# Side-chain replacements in a minibinder for a HAD-superfamily hydrolase

The target is a HAD-superfamily hydrolase from Actinomycetes, possibly one domain of the full protein. Its site is mostly helical and faces two helices of a 69-residue minibinder.

Target sequence: MLRGVRWVVFDVGETLIDESRLWEAIAEQCGVSVATVCGVLGALIERGESHHRLWDVLGVERADPRFRIEHRDLYPDALACIGVARRLGIAVGIAGNQPAGLDDSLVAAGVSADFIGSSAGWGVRKPDPEFFTKIIDAAHAPAHTILYVGDRLDNDVLPAHRAGMKTAHIRRGPWGFLHAQDPEADSADVQIQSLHELAAILNDSL

Starting binder: MTEVEREVLREFLEDLRGFLKLFAYKVERERGRVSAEEFRRELSAFLKDARKLFPYRLREYEEERRRRQ

Computed backbone of the complex, before any changes:
Amino acid sequence: MLRGVRWVVFDVGETLIDESRLWEAIAEQCGVSVATVCGVLGALIERGESHHRLWDVLGVERADPRFRIEHRDLYPDALACIGVARRLGIAVGIAGNQPAGLDDSLVAAGVSADFIGSSAGWGVRKPDPEFFTKIIDAAHAPAHTILYVGDRLDNDVLPAHRAGMKTAHIRRGPWGFLHAQDPEADSADVQIQSLHELAAILNDSL
Amino acid sequence: MTEVEREVLREFLEDLRGFLKLFAYKVERERGRVSAEEFRRELSAFLKDARKLFPYRLREYEEERRRRQ
């Protein structure tokens, strides 16, 4: 039930953006298959360990790939869902743990929003409560009228809920799939497999 | 088997569970797009690389013990 939602604020990774190309770049850097990177992520996520330990597990010196979001990285339902929200009079924000230049990257990929915020630009990152305060401030709206959509329980759903927001847990990508199995996933106001499902729920909540 | 080896094996088996869950997710997402032969190659490569988790856990265990001395 999403009655009274005035804003939808999307996370970036695995919510709007399919991160497969990022994992492919890391796999190439590490000299392993994408399947191996995926498996190592599974092990780390299940134990609640940082994915930054990936390089340690593989015994490879860390080198961050230069990854820039492109139109081809958008999930097919991303622009459609944004369009539905706007048609319904719901404002759209985008906010996530991202480097500087997120807004330029999203615009180049064909995405627009009423605000775009990054951890680099705001100087604070998820799951710090201050990150969600930045979202509330950017929206200029009561927290309970803001729906935050993300794939991770630890970084998205639980902290947004603690900040008083409505939450949607999107169950795709490594964290979305694995975190869906955690009982705390039930704390989200809605559970979705795709942004097409979110768009349908928004239509029905009016 | 030594106590060290038992603990590291337990850690490895837990890691392997996470490996297989996400690998199964990948397979389901790619259903119909990947041949059985390609799947076998990916699985074989994956399992070969998964053994790297055992030496990693052993290094962590040994480092932790050294720090506690």
């Amino acid at each position: 039930m999403l009655r009274g939602v005035r804003w939808v604020v999307f996370d970036v990774g695995e919510t709007l953006i399919d991160e497969s190309r990022l994992w492919e770049a890391i796999a190439e850097q590490c000299g392993v298959s994408v399947a191996t990177v995926c498996g190592v992520l599974g092990a780390l996520i299940e134990r609640g360990e940082s994915h930054h330990r990936l390089w340690d597990v593989l015994g490879v010196e860390r080198a961050d790939p230069r990854f820039r979001i492109e139109h081809r990285d958008l999930y097919p339902d991303a622009l459609a869902c944004i369009g539905v929200a706007r048609r319904l009079g719901i404002a759209v924000g985008i906010a996530g743990n991202q480097p500087a230049g997120l807004d330029d990257s999203l615009v180049a990929a064909g995405v627009s929003a009423d605000f775009i915020g990054s951890s680099a630009g705001w100087g604070v990152r998820k799951p710090d409560p201050e990150f969600f305060t930045k979202i509330i401030d950017a929206a200029h709206a009561p927290a309970h009228t803001i729906l935050y959509v993300g794939d991770r329980l630890d970084n998205d759903v639980l902290p947004a809920h603690r900040a008083g927001m409505k939450t949607a847990h999107i169950r795709r990508g490594p964290w979305g799939f694995l975190h869906a199995q955690d009982p705390e996933a039930d704390s989200a106001d809605v559970q979705i497999q795709s942004l097409h499902e979110l768009a349908a729920i928004l239509n029905d909540s009016l | 088997m030594t106590e060290v080896e038992r603990e590291v094996l337990r850690e490895f088996l837990e890691d392997l569970r996470g490996f297989l869950k996400l690998f199964a997710y990948k397979v389901e997402r790619e259903r119909g797009r990947v041949s059985a032969e390609e799947f076998r190659r990916e699985l074989s490569a994956f399992l070969k690389d998964a053994r790297k988790l055992f030496p990693y856990r052993l290094r962590e265990y040994e480092e932790e013990r050294r720090r506690r001395q």

The site includes small residues (A35, T36, G39), charged residues (E46, R47, R53, D56) and a nonpolar patch (P174, F177, L178). All structures and binding effects here are a prediction model's estimates, presumably reasonable but never measured. Each candidate is made from, and compared with, the best design so far, called the parent.

## Y25→T/D49→F

With Y25→T/D49→F, predicted affinity falls sharply, and the parent stays. Binder Y25 lies against target F177 and hydrogen-bonds to the G173 backbone, while binder D49 hydrogen-bonds to target T36. The candidate has no reliable placement. Threonine lacks tyrosine's reach and phenylalanine lacks aspartate's oxygens, so either could be responsible.

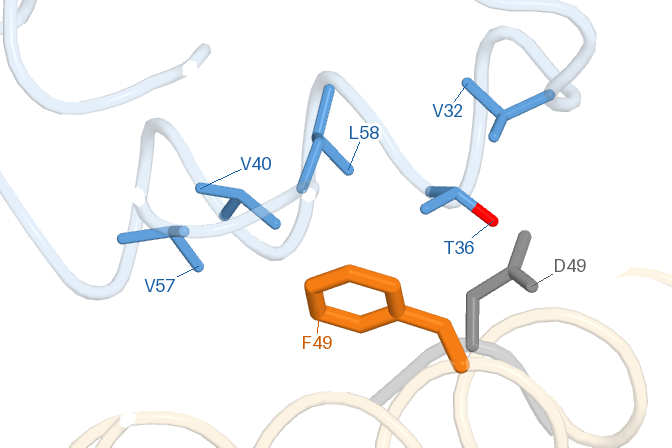
D49→F near target V32, T36 and V40, with the old side chain gray, the new one orange and target residues blue. Dashes in these pictures mark polar contacts in a single prediction; only those that persist from model to model count as bonds in the text.

## R57→L

R57→L makes predicted binding much weaker and is dropped. Binder R57 sits near like charges on target R47 and R53, but also rests against R47 and pairs with target E49. Leucine leaves the pose uncertain, suggesting that these contacts outweigh the repulsion.

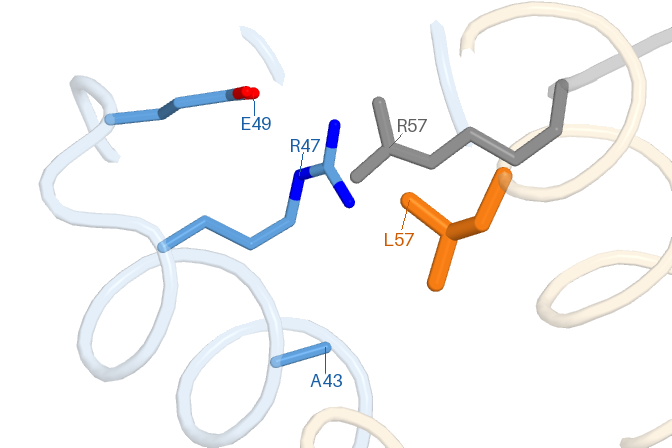
R57→L beside target A43, R47 and E49.

## E60→K

Predicted affinity rises with E60→K, which becomes the parent. A salt bridge to target R53 gives way to neighboring positive charges, so the local contact does not explain the gain. The benefit may lie elsewhere: binder Y56 picks up contact with target L44 and a hydrogen bond to E49, although binder D15 leaves target A43.

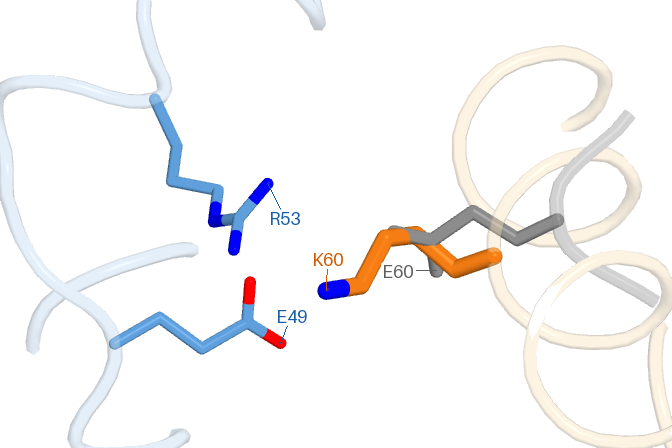
E60→K beside target E49 and R53.

## F23→P

F23→P brings a large fall in predicted affinity and is discarded. Binder F23 touches target A35 in the starting complex, whereas the proline candidate cannot be placed reliably. Proline has no backbone amide hydrogen and probably disrupts the first helix.

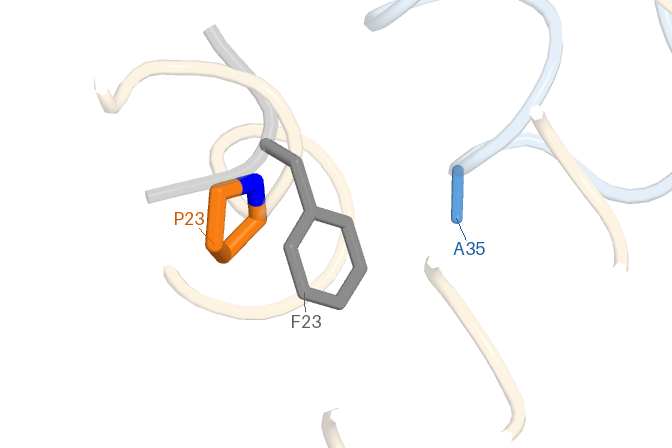
F23→P laid onto the parent's pose, near target A35.

## F46→Y

For F46→Y, predicted binding is much stronger, giving a new parent. Both rings contact target A35, but the pose shifts. Binder D15 gains target V40, binder F19 trades target G39 for A35, and binder K21 settles against target E46. Binder E11 and D15 lose their salt bridges to target R47. The added hydroxyl shows no hydrogen bond, so the gain may reflect this repositioning.

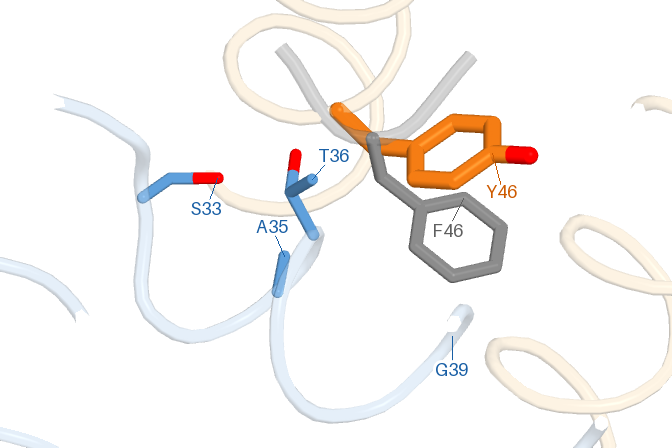
F46→Y among target S33, A35, T36 and G39.

## L22→V/L53→A

L22→V/L53→A lowers predicted affinity greatly, leaving the parent in place. Binder L22 nestles among target C38, P174 and L178, and binder L53 meets target L58. No dependable pose remains. Shorter side chains plausibly leave gaps, though the two effects cannot be separated.

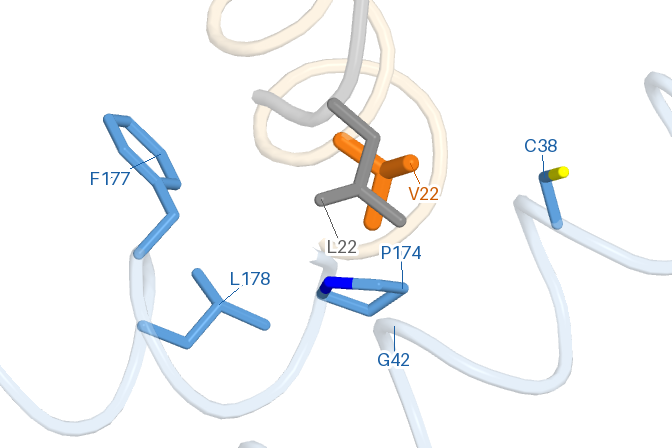
L22→V near target C38, P174 and L178.

## E28→F

Predicted affinity is about the same with E28→F, which is not kept. The glutamate only grazes target F177, and the phenylalanine only brushes target Q193. This position seems too peripheral for a ring to bury useful surface.

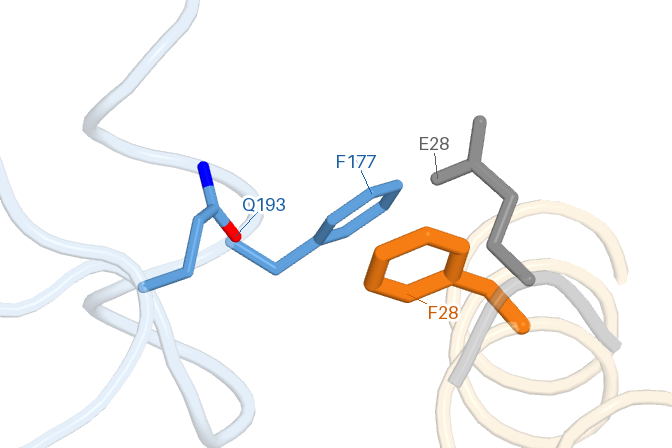
E28→F with target F177 and Q193.

## E42→M

E42→M leaves predicted binding essentially unchanged, and the parent stands. Methionine turns a marginal touch on target A35 into nonpolar packing, while binder K60 loses a salt bridge it makes with target D56 in the parent. These changes may offset each other, or both may be minor.

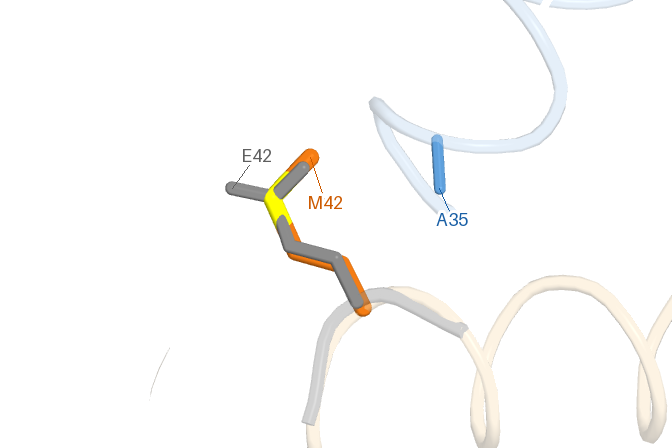
E42→M beside target A35.

## E14→W/F19→I

With E14→W/F19→I, predicted affinity holds level, and neither is retained. Binder W14 exchanges a salt bridge to target R47 for packing against A43 and R47, and binder I19 contacts target G39 instead of A35. Other contacts shuffle: binder K21 gains a hydrogen bond to target Q181, for example, while binder Y46 leaves A35. The new contacts may compensate for the old.

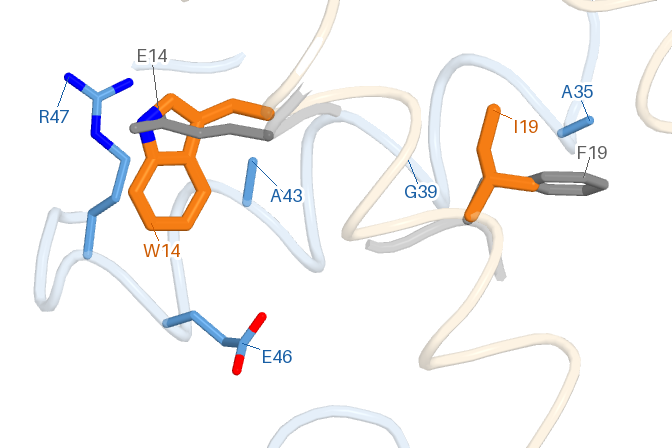
E14→W/F19→I near target A35, G39, A43 and R47.

## K21→Y/K60→E

Predicted binding is far weaker for K21→Y/K60→E, so the pair is dropped. Binder Y21 still lies against target E46 and L178 but cannot form lysine's salt bridge to E46. Binder E60 loses the bridge to target D56 and finds no lasting partner. Both losses may contribute, and the second undoes an earlier favorable replacement.

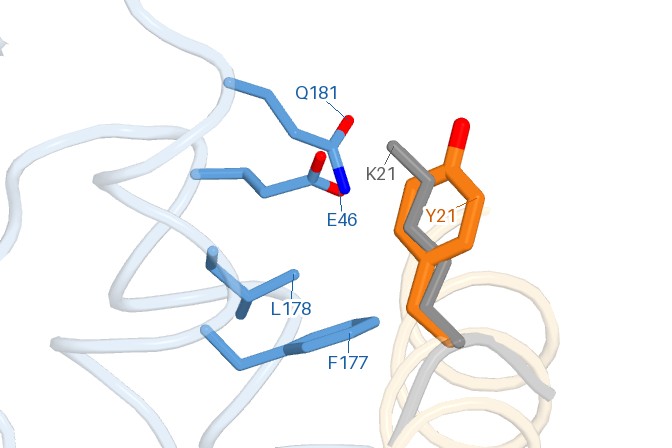
K21→Y among target E46, F177, L178 and Q181.

## E14→K

Predicted affinity falls with E14→K, and the parent is kept. The salt bridge to target R47 disappears, and lysine hardly reaches A43 or R47, although binder E11 now pairs with that arginine. Since the W14 candidate tolerates losing the bridge, the trouble may be the added positive charge.

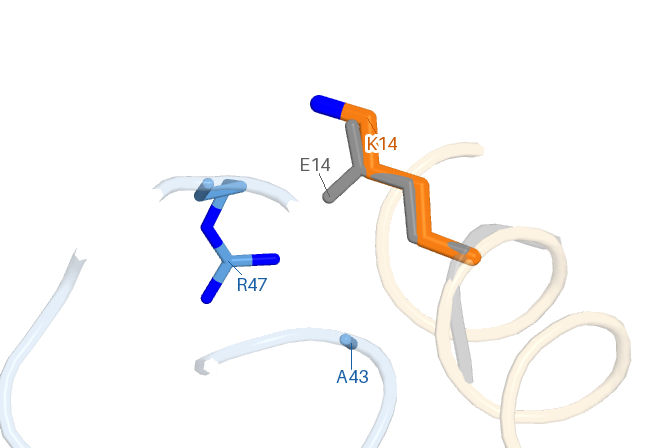
E14→K beside target A43 and R47.

## L22→G/L53→Y

L22→G/L53→Y weakens predicted binding severely and is set aside. The leucines contact the target's C38/P174/L178 cluster and L58 respectively, and without them the binder's position is uncertain. Glycine removes a side chain and tends to loosen helices, while tyrosine may be too bulky. Either could account for the loss.

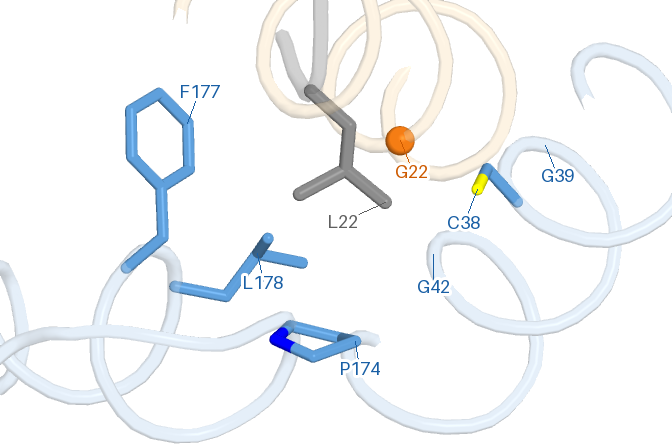
L22→G near target C38, G42, P174 and L178.

## K21→H/L53→W

Under K21→H/L53→W, predicted affinity falls steeply, so the parent remains. Binder H21 keeps contact with target L178 but offers E46 a hydrogen bond in place of a salt bridge. Binder W53 reaches target V32 as well as L58. The lost charge or the larger ring may be costly despite that added contact.

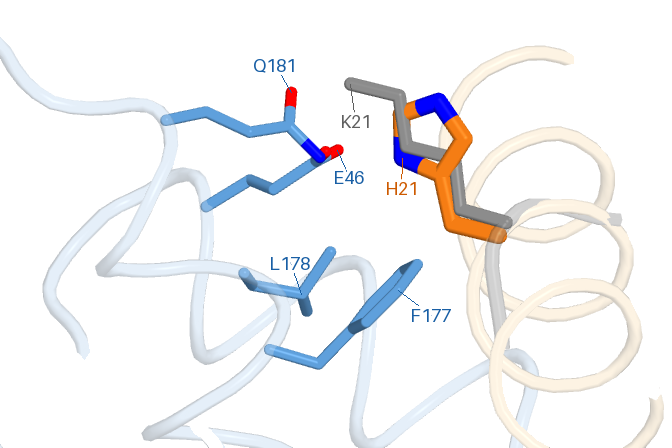
K21→H near target E46, L178 and Q181.

## D49→S

D49→S gives much weaker predicted binding and is not adopted. Binder D49 rests on target V32 and T36 and hydrogen-bonds to T36 and to both the side chain and backbone of S33. The serine candidate has no trustworthy pose, probably because one short hydroxyl cannot sustain the carboxylate's network.

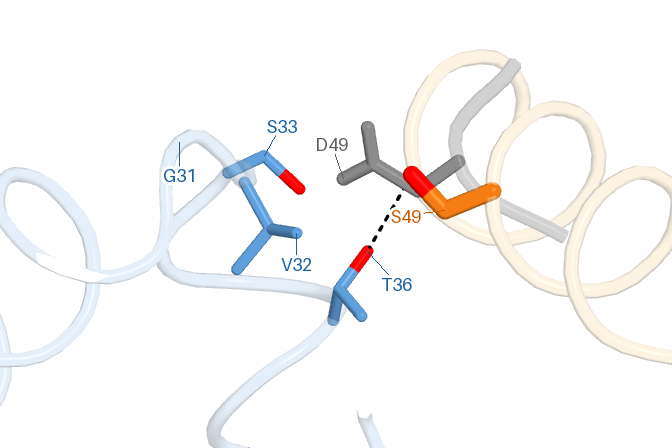
D49→S among target G31, V32, S33 and T36.

## D15→Q/Y46→F

Predicted binding is stronger with D15→Q/Y46→F, and both carry forward. The longer, neutral Q15 covers target G39 as well as V40, and binder F46 meets target T36 as well as A35. Binder R57 gains contact with target V57 and a hydrogen bond to the D56 backbone, while binder K60 no longer sits close to target R53. Neither replacement can be credited alone, but the tyrosine hydroxyl appears dispensable here.

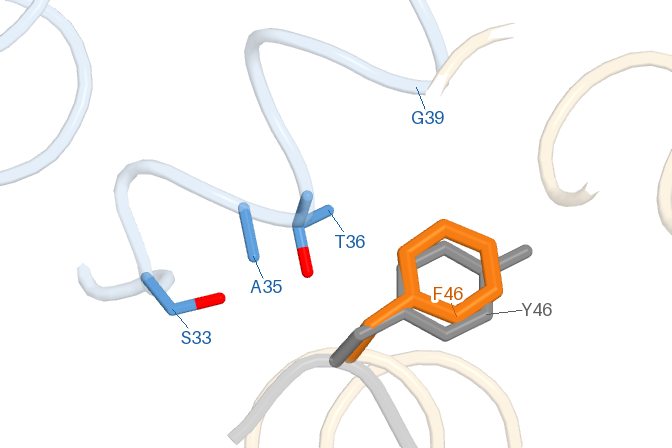
Y46→F near target S33, A35, T36 and G39.

## R17→K

R17→K makes little difference to predicted affinity, so arginine stays. Binder R17 forms a salt bridge with target E46, which the shorter lysine scarcely reaches. Binder K21 also pairs with E46, perhaps making this bridge redundant.

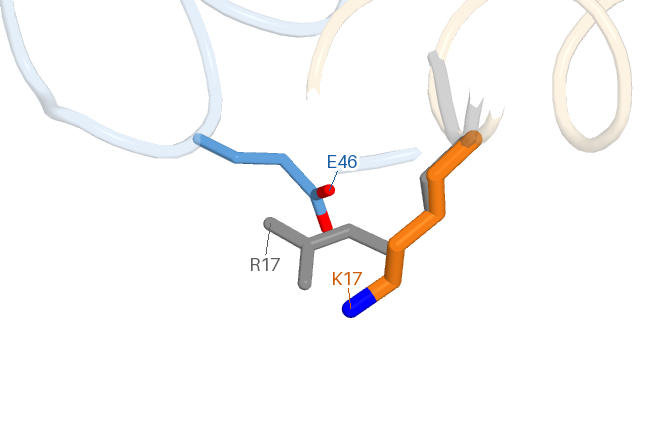
R17→K beside target E46.

## Y25→L

With Y25→L, predicted affinity falls a long way, and tyrosine is retained. Binder Y25 spreads over target R172, G173 and F177 and hydrogen-bonds to the G173 backbone. Leucine yields no convincing placement, suggesting that hydrophobicity alone cannot stand in for the ring and its hydroxyl.

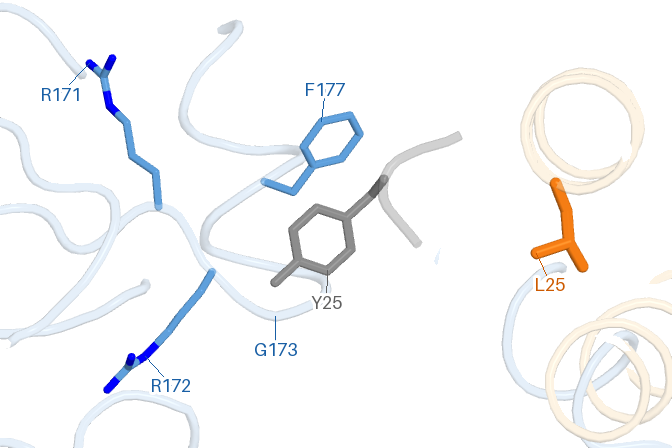
Y25→L laid onto the parent's pose, near target R172, G173 and F177.

## K21→L

Predicted binding is about equal with K21→L, and the parent is unchanged. Leucine keeps the contact with target L178 but gives up both packing and the salt bridge with E46. Lost charge at position 21 therefore seems insufficient to explain the Y21 and H21 candidates, where ring shape or the accompanying replacements may matter more.

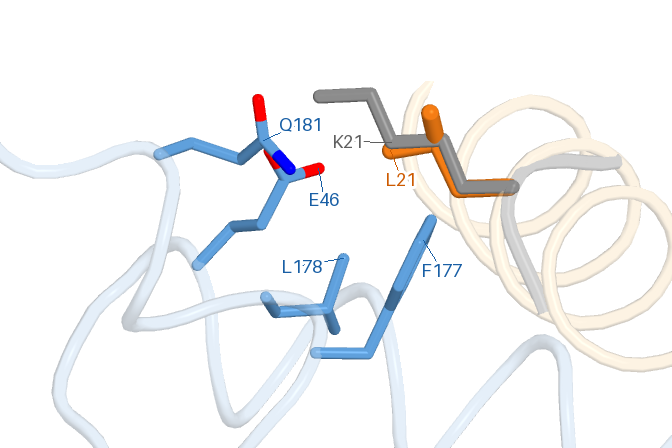
K21→L among target E46, F177, L178 and Q181.

## The final design and what the target wants

The best design is the D15→Q/Y46→F candidate, whose predicted binding is much stronger than the starting binder's and whose modelled interface is confident. Position 46 returns to phenylalanine, so the net changes are D15→Q/E60→K.

Final binder: MTEVEREVLREFLEQLRGFLKLFAYKVERERGRVSAEEFRRELSAFLKDARKLFPYRLRKYEEERRRRQ

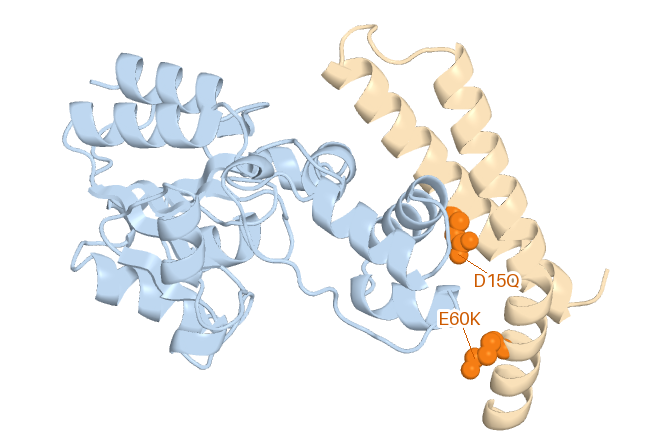
The final complex, with the target pale blue, the binder pale orange and the side chains changed by D15→Q/E60→K as orange spheres.

On the binder's first helix, the predictions favor tyrosine at 25, with its ring against target F177 and a hydrogen bond to the G173 backbone. On the second, they favor aspartate at 49 for target S33 and T36, and arginine over leucine at 57. Binder L22 in the nonpolar patch and L53 against target L58 also appear to carry the interface, though that evidence comes only from paired replacements.

Around these positions, the favored combination has neutral glutamine at 15 over target G39 and V40, an aromatic ring at 46 against target A35, and lysine at 60. Binder positions 17, 21, 28 and 42 tolerate the single replacements tried, and neither salt bridge to target E46 seems individually necessary.

The predictions argue against proline within the first helix, lysine at 14 near target R47, and smaller side chains at 25, 49 and probably 22.